# Fitting a minibinder to a response regulatory domain

This site asks a binder to cover exposed hydrophobic side chains while accommodating the charges around them. The target is a response regulatory domain-containing protein from Cytophagales, and the binder is a helical miniprotein of 70 residues.

Target sequence: MRKLKGVLLIDDNETSNFLNHRLLNRMEITENIRVFSNGQYALDYLHKLNREDYDQADPTYFKPDLILLDVNMPMLDGFEFLEIYHQELSHDLKQGTVVAMLSTSSHPQDTIRAAAFAAPYIVKPLTADKVNQLLTEKFAIS

Starting binder: MSEEERREMFDIAMKYFGFIAIKNGLDAETYVEERAEEVRELDDEEILSLYEIIIAEIEQNEELREYFNQ

Co-folded model of the target and the binder:
Amino acid sequence: MRKLKGVLLIDDNETSNFLNHRLLNRMEITENIRVFSNGQYALDYLHKLNREDYDQADPTYFKPDLILLDVNMPMLDGFEFLEIYHQELSHDLKQGTVVAMLSTSSHPQDTIRAAAFAAPYIVKPLTADKVNQLLTEKFAIS
Amino acid sequence: MSEEERREMFDIAMKYFGFIAIKNGLDAETYVEERAEEVRELDDEEILSLYEIIIAEIEQNEELREYFNQ
């Protein structure tokens, strides 16, 4: 499998971001990782990508292949983020990007909501096996 | 860092992850063991960074402070 161009980690929990960032780096599955502790900041970043309103030489701006999105966040939760993402960002920006949801809960209502968005739903903690399964299912692993 | 300092940071991290499991209705044994496997592979700088994050969260959260005072 080729390396992904970029992954966004969106989670308000700093320990989760620390461990997940380390996991992805050790797996060497992506060239770039950007971490957001706030869903609105992540949406602002994606809107800048969508509008091409950023310094093209800035390496922190890249089109993500994968967004790992926490469900339970204050202010703007993961499902609210996902709704805005689908409503407000262009088809071109979203094409080829997988949004997978991360949650501490396997509540049936949450898994049903995620399925309605065709979003993979992963119960925390994120592990190498879970990442590999996601890559196999969504990115055509050889 | 000393072996004892590293062990203390590891134990604090496991206690923290036990709290997270309880608060979220997770199977604590499974959750903590998966995190333990990951934390064992951290080098000294990484485990110190994780420890500092946990301490800051404890200082900001009364329920977590009470949990750690048990």

The target presents F18 and L19 on a helix, with E14 and T15 toward one end and the basic R22 and R26 toward the other. Its loops add T104 and P125. Each step modifies the parent sequence, meaning the best design so far. All structures and outcomes are computed, and none has been confirmed by experiment.

## Step 1: N24E

Summary for N24E: essentially no change in predicted binding. In binder helix 1, glutamate keeps the hydrogen bond and packing that asparagine makes with target T104, although binder Y31 loses contact with target P125. A negative charge appears tolerable here, but the parent sequence keeps N24.

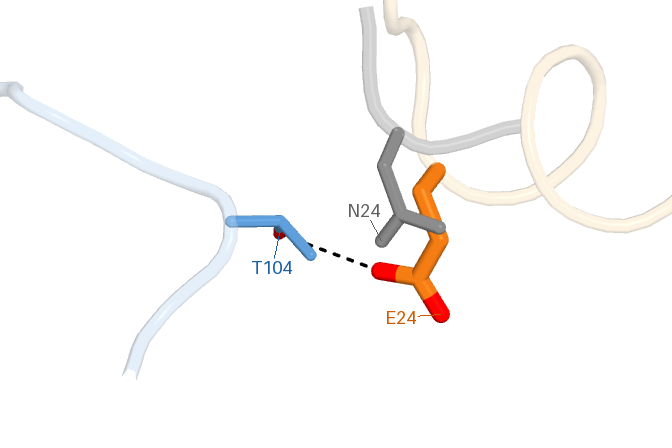
N24E beside target T104, with the old side chain in gray, the new one in orange and the target in blue. Dashes in these pictures mark polar contacts in a single prediction; the discussion ignores those that don't recur across predictions.

## Step 2: E34K

The E34K variant is expected to bind far more weakly than the parent sequence. E34, in binder helix 2, rests against target P125, whereas the lysine variant has no reliable binding pose. Repulsion from basic target residues such as K130 is a possible cause. E34 stays.

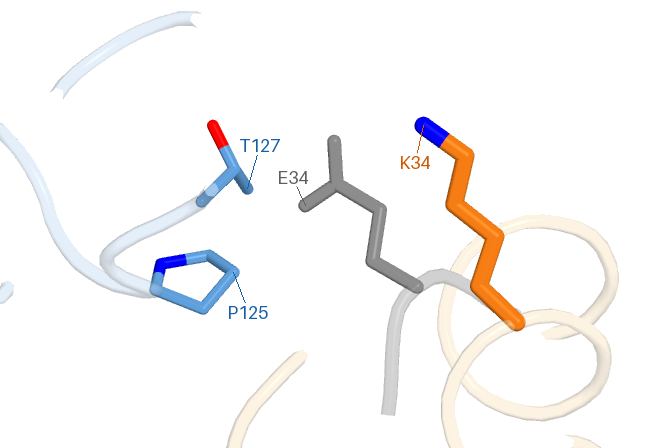
E34K with target P125 and T127.

## Step 3: Y16Q

Logged Y16Q. Predicted affinity: worsened. The tyrosine in binder helix 1 both lies against target T15 and hydrogen bonds to it. With glutamine, the binder's placement becomes uncertain. An amide can still form hydrogen bonds, so the missing aromatic surface may be what matters. Y16 stays.

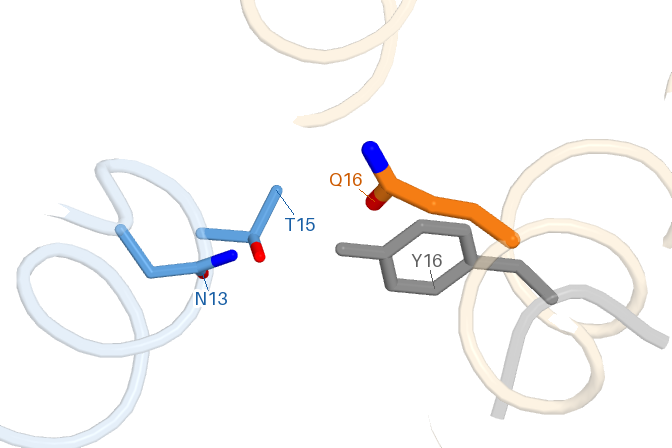
Y16Q with target N13 and T15.

## Step 4: N24K

The entry for N24K lists its modelled effect on binding as strongly unfavorable. The binder's hydrogen bond and packing at target T104 give way to a complex with no dependable geometry. Since glutamate is tolerated here, the positive charge is the likely problem, perhaps because target K124 is nearby. N24 is retained.

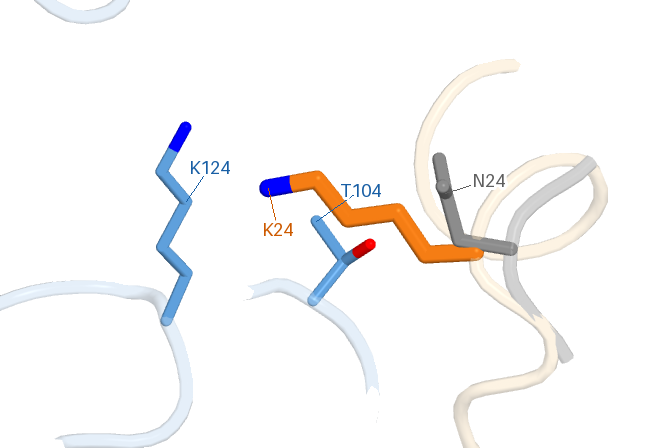
N24K laid onto the parent's pose, with target T104 and K124.

## Step 5: R35Q

Here is what R35Q does to this binder: it raises predicted affinity. The arginine in binder helix 2 touches target L19 and P125. Glutamine keeps only P125, and binder E38 also loses its contact with L19, so the contacts alone do not explain the gain. This nonpolar patch may prefer an uncharged neighbor, which costs less to strip of water. R35Q enters the parent sequence.

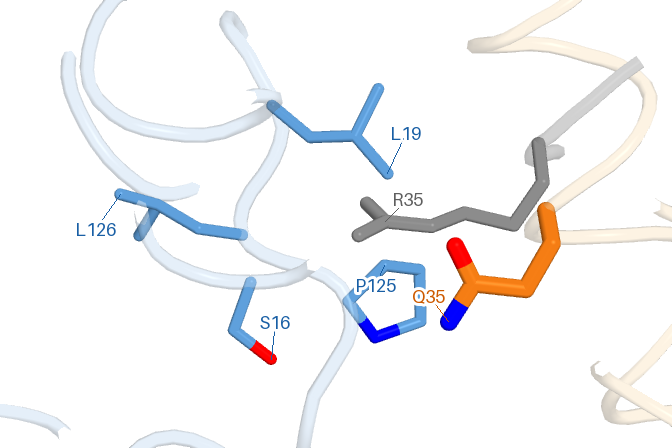
R35Q with target S16, L19, P125 and L126.

## Step 6: Q35R+E38Q

Entry note: Q35R+E38Q is predicted to bind far less tightly than the parent sequence. In binder helix 2, Q35 meets target P125, while E38 only grazes target R22, L23 and T127. The variant cannot be placed reliably and is dropped. Restoring arginine undoes the previous gain, and the size of the decline suggests that losing an acid near target R22 adds to the cost.

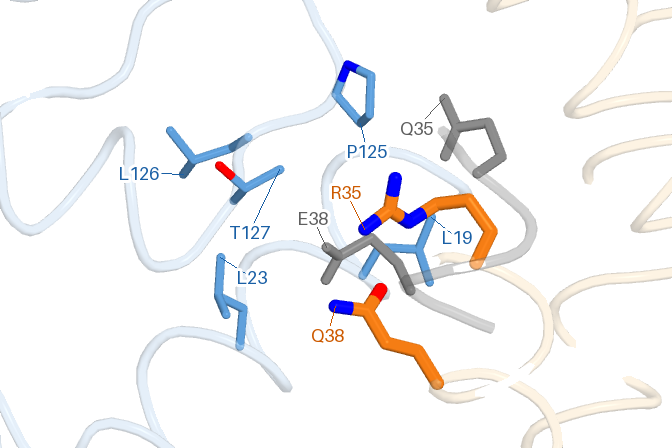
Q35R+E38Q with target L19, L23, P125, L126 and T127.

## Step 7: L50H

Summary for L50H: predicted binding moves sharply downward. L50, in binder helix 3, covers target T15 and F18, and no trustworthy pose emerges with histidine. A polar, rigid imidazole is probably a poor substitute for leucine against this largely hydrophobic surface. L50 stays.

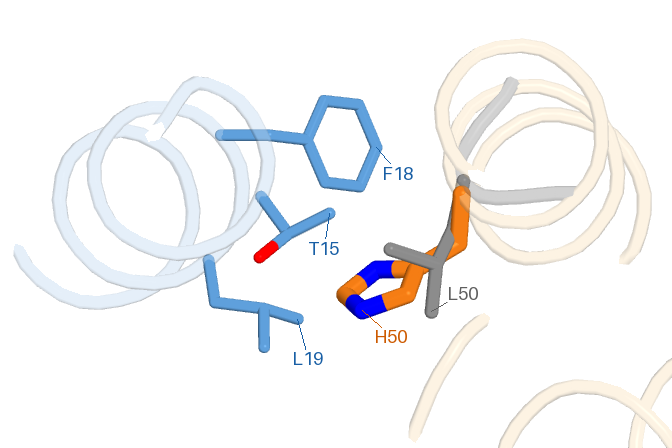
L50H laid onto the parent's pose, with target T15, F18 and L19.

## Step 8: E34R+I53K

The E34R+I53K variant is expected to show much weaker binding than the parent sequence. Binder E34 contacts target P125, and I53 in binder helix 3 spans target E14, T15 and F18. With both positions positively charged, the binding mode is unresolved. Arginine may repeat the problem of E34K, and lysine may disrupt the packing at F18, but their shares cannot be separated. Neither is kept.

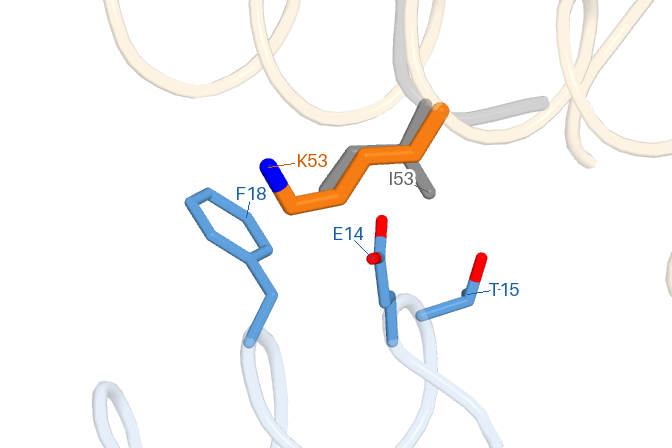
I53K with target E14, T15 and F18.

## Step 9: E41D

Logged E41D. Computed affinity: maintained. At the end of binder helix 2, either acid makes a backbone hydrogen bond with target R22. A main-chain interaction plausibly depends little on side-chain length. The parent sequence keeps E41.

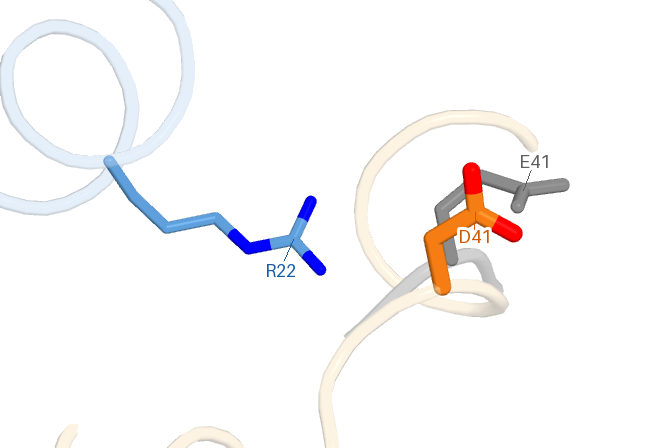
E41D with target R22.

## Step 10: E62P

The entry for E62P lists its predicted effect on binding as roughly null. This position in binder helix 4 has no persistent target contact before or after the replacement. Proline often disturbs helices, but any disturbance here seems not to reach the interface. E62 stays.

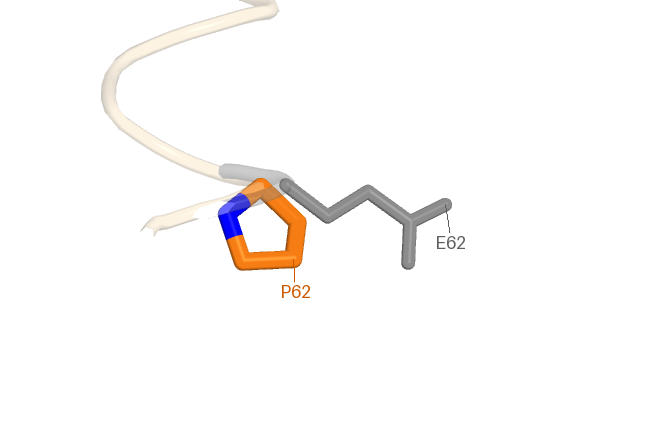
E62P, with no target residue close enough to be drawn.

## Step 11: Q35I+A56R

Here is what Q35I+A56R does: it raises modelled affinity. Isoleucine keeps glutamine's contact with target P125 and offers it a nonpolar surface. In binder helix 3, A56 has no lasting contact, whereas arginine reaches target E14 to form a salt bridge. Binder E38 also gains salt bridges with target R22 and R26. Hydrophobic fit and charge pairing may both contribute, since neither replacement is tested alone. Both enter the parent sequence.

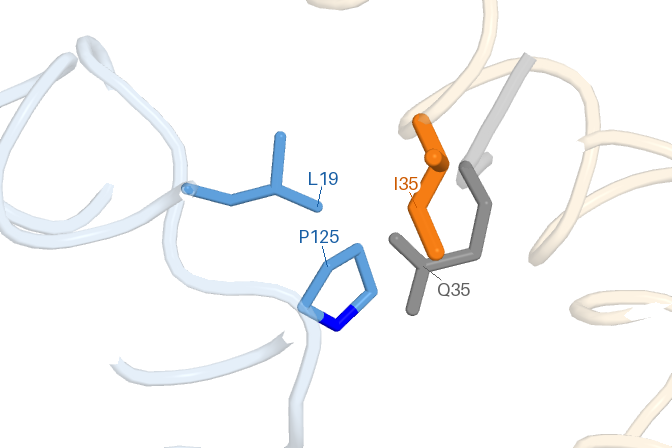
Q35I with target L19 and P125.

## Step 12: E34F

Entry note: E34F is predicted to bind less tightly than the parent sequence. Phenylalanine keeps the contact with target P125 and adds T127, while binder E38 loses its salt bridge with target R22. The rigid ring may fit this partly polar edge poorly and shift binder helix 2, despite touching more of the target. E34 stays.

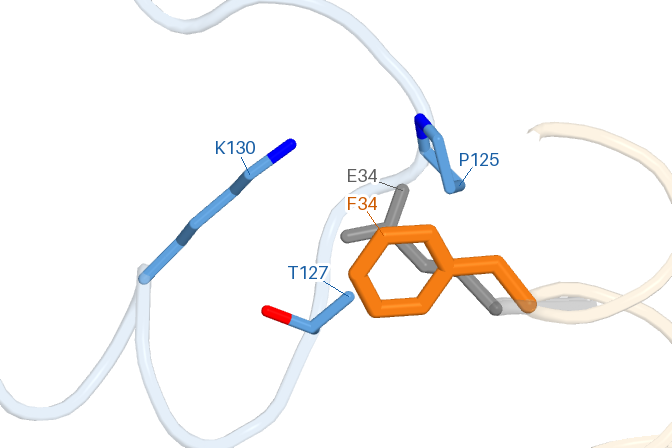
E34F with target P125, T127 and K130.

## Step 13: I20R

Summary for I20R: predicted binding stays about level. I20, in binder helix 1, has no consistent target contact. Arginine hydrogen bonds to target N13 and T15, and binder E34 gains a salt bridge with target K130. However, the new positive charge also sits close to target K124, which may cancel those benefits. I20 is retained.

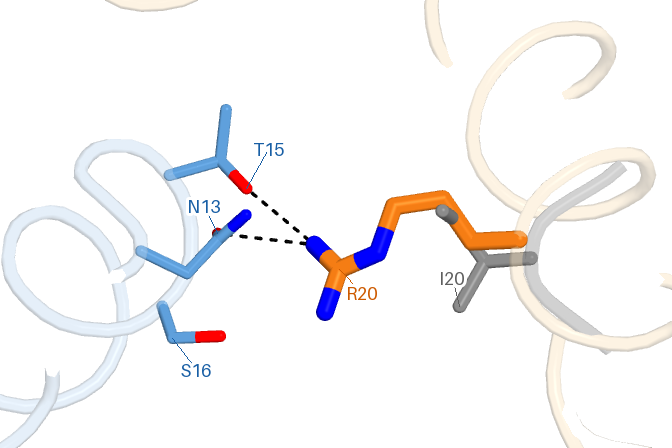
I20R with target N13, T15 and S16.

## Step 14: S49T

The S49T variant is expected to bind on par with the parent sequence. Serine and threonine both lean against target F18 from binder helix 3. The extra methyl group finds no new partner and apparently adds little, so S49 stays.

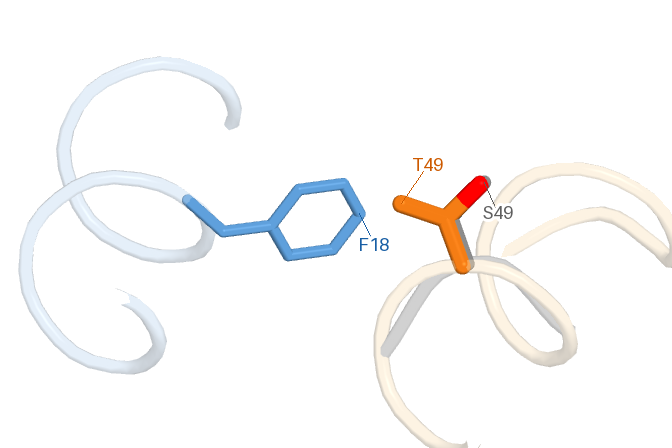
S49T with target F18.

## Step 15: Y16H

Logged Y16H. Predicted affinity: worsened. Histidine preserves both the hydrogen bond and the packing with target T15, but binder E57 now lies near the like-charged target E14. That repulsion may contribute. Together with Y16Q, the result suggests that hydrogen bonding ability cannot make up for tyrosine's larger ring. Y16 stays.

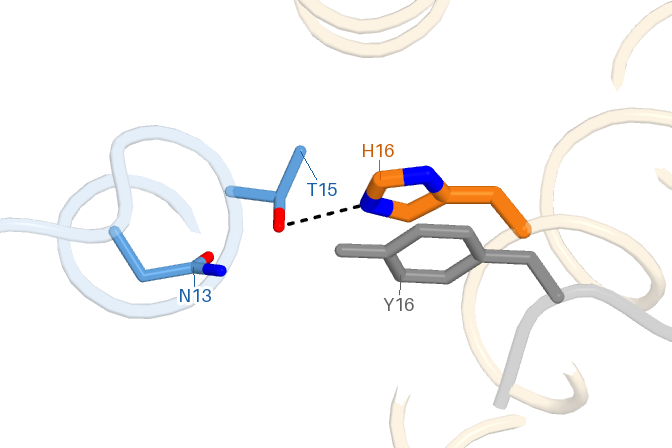
Y16H with target N13 and T15.

## Step 16: E41Y+I53Y

The entry for E41Y+I53Y lists its computed effect on binding as unfavorable. Binder Y41 keeps the backbone hydrogen bond with target R22 and adds packing against R26. Binder Y53 still touches target E14 and F18 but loses T15.

Elsewhere, binder L42 and E46 gain contact with target F18, and E46 with R22. Binder Y16 loses its hydrogen bond to target T15, L50 its packing there, and E38 its salt bridge with target R22. The added bulk may tilt the binder away from T15, though neither replacement can be singled out. Both are dropped.

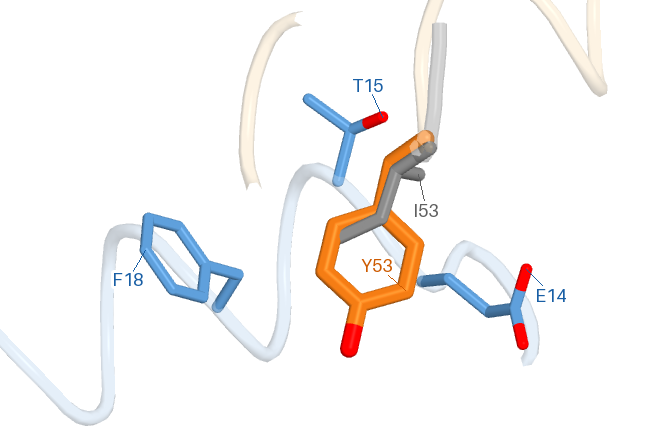
I53Y with target E14, T15 and F18.

## Step 17: L42Y

Here is what L42Y does: it raises predicted affinity. From the loop between binder helices 2 and 3, leucine touches target R22, whereas tyrosine covers both R22 and F18. Its broad ring plausibly suits an aromatic residue next to an arginine.

Packing also appears between binder I35 and target L19, binder E38 and target L23, and binder E46 and target R22. These gains seem to outweigh the loss of binder Y16's hydrogen bond to target T15, and of the E38 salt bridge and E41 backbone hydrogen bond to target R22. L42Y enters the parent sequence.

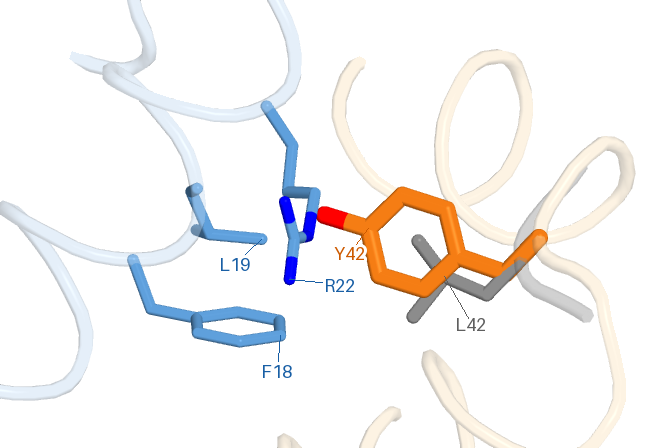
L42Y with target F18, L19 and R22.

## Step 18: L26M

Entry note: L26M is modelled to bind about as tightly as the parent sequence. In the loop after binder helix 1, methionine rests against target T104 just as leucine does. Either medium-sized hydrophobic side chain seems adequate, and L26 stays.

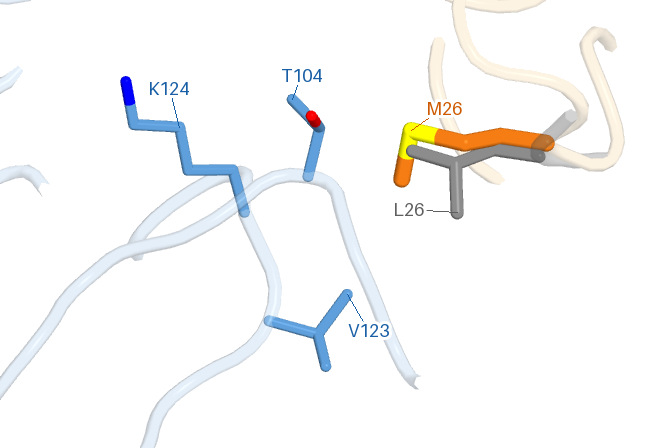
L26M with target T104, V123 and K124.

## Step 19: E34M+E57G

Summary for E34M+E57G: no clear shift in predicted binding. Methionine retains binder E34's contacts with target P125 and T127. In binder helix 3, glycine gives up E57's hydrogen bonds to target N13 and T15. Those bonds may be worth little, or the replacements may offset each other. Neither is carried forward.

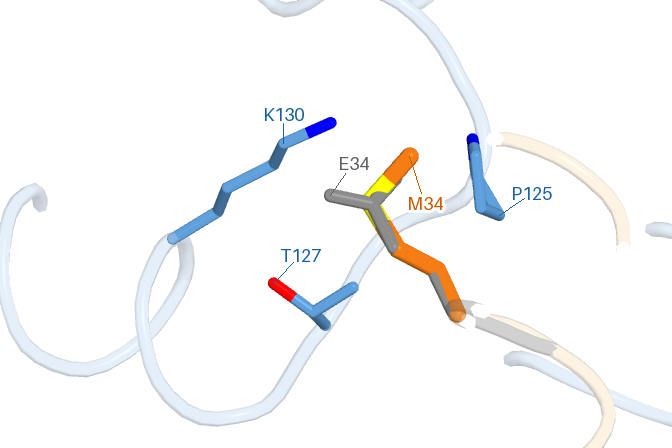
E34M with target P125, T127 and K130.

## The resulting design

The best design carries R35I+L42Y+A56R relative to the start, and is predicted to bind far better, with a confidently modelled interface.

Final binder: MSEEERREMFDIAMKYFGFIAIKNGLDAETYVEEIAEEVREYDDEEILSLYEIIIREIEQNEELREYFNQ

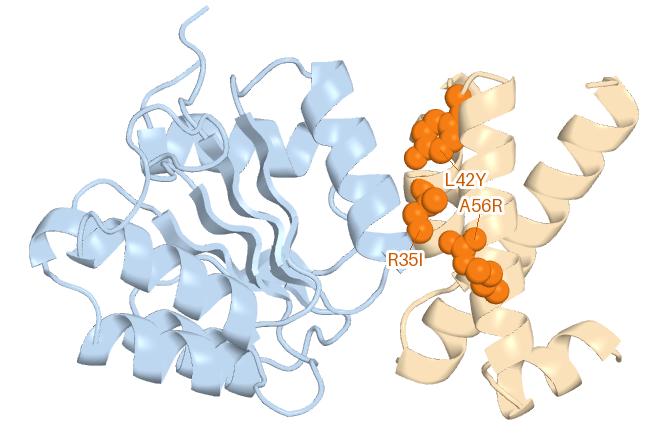
The whole final complex, with the target in pale blue, the binder in pale orange and side chains that differ from the start as orange spheres.

## What this target wants from a binder

The predictions favor hydrophobic cover over target F18, L19 and P125. On the binder, that means aliphatic L50 and I53, tyrosine at 42 spanning target F18 and R22, and an uncharged residue at 35. Binder F17 and Y31 extend this surface but are untested. Against target T15, binder position 16 does better with tyrosine than with glutamine or histidine.

Around that core, the favored design pairs opposite charges: binder E38 with target R26, binder E46 with target R22, and binder R56 with target E14, although R56's benefit is seen only together with I35. At target T104, binder position 24 accepts asparagine or glutamate, and position 26 leucine or methionine.

The predictions argue against positive charge at binder positions 24, 34 and 35, phenylalanine at 34 and histidine at 50. Lysine or tyrosine at 53 and loss of the acid at 38 are also suspect, though that evidence comes from paired replacements.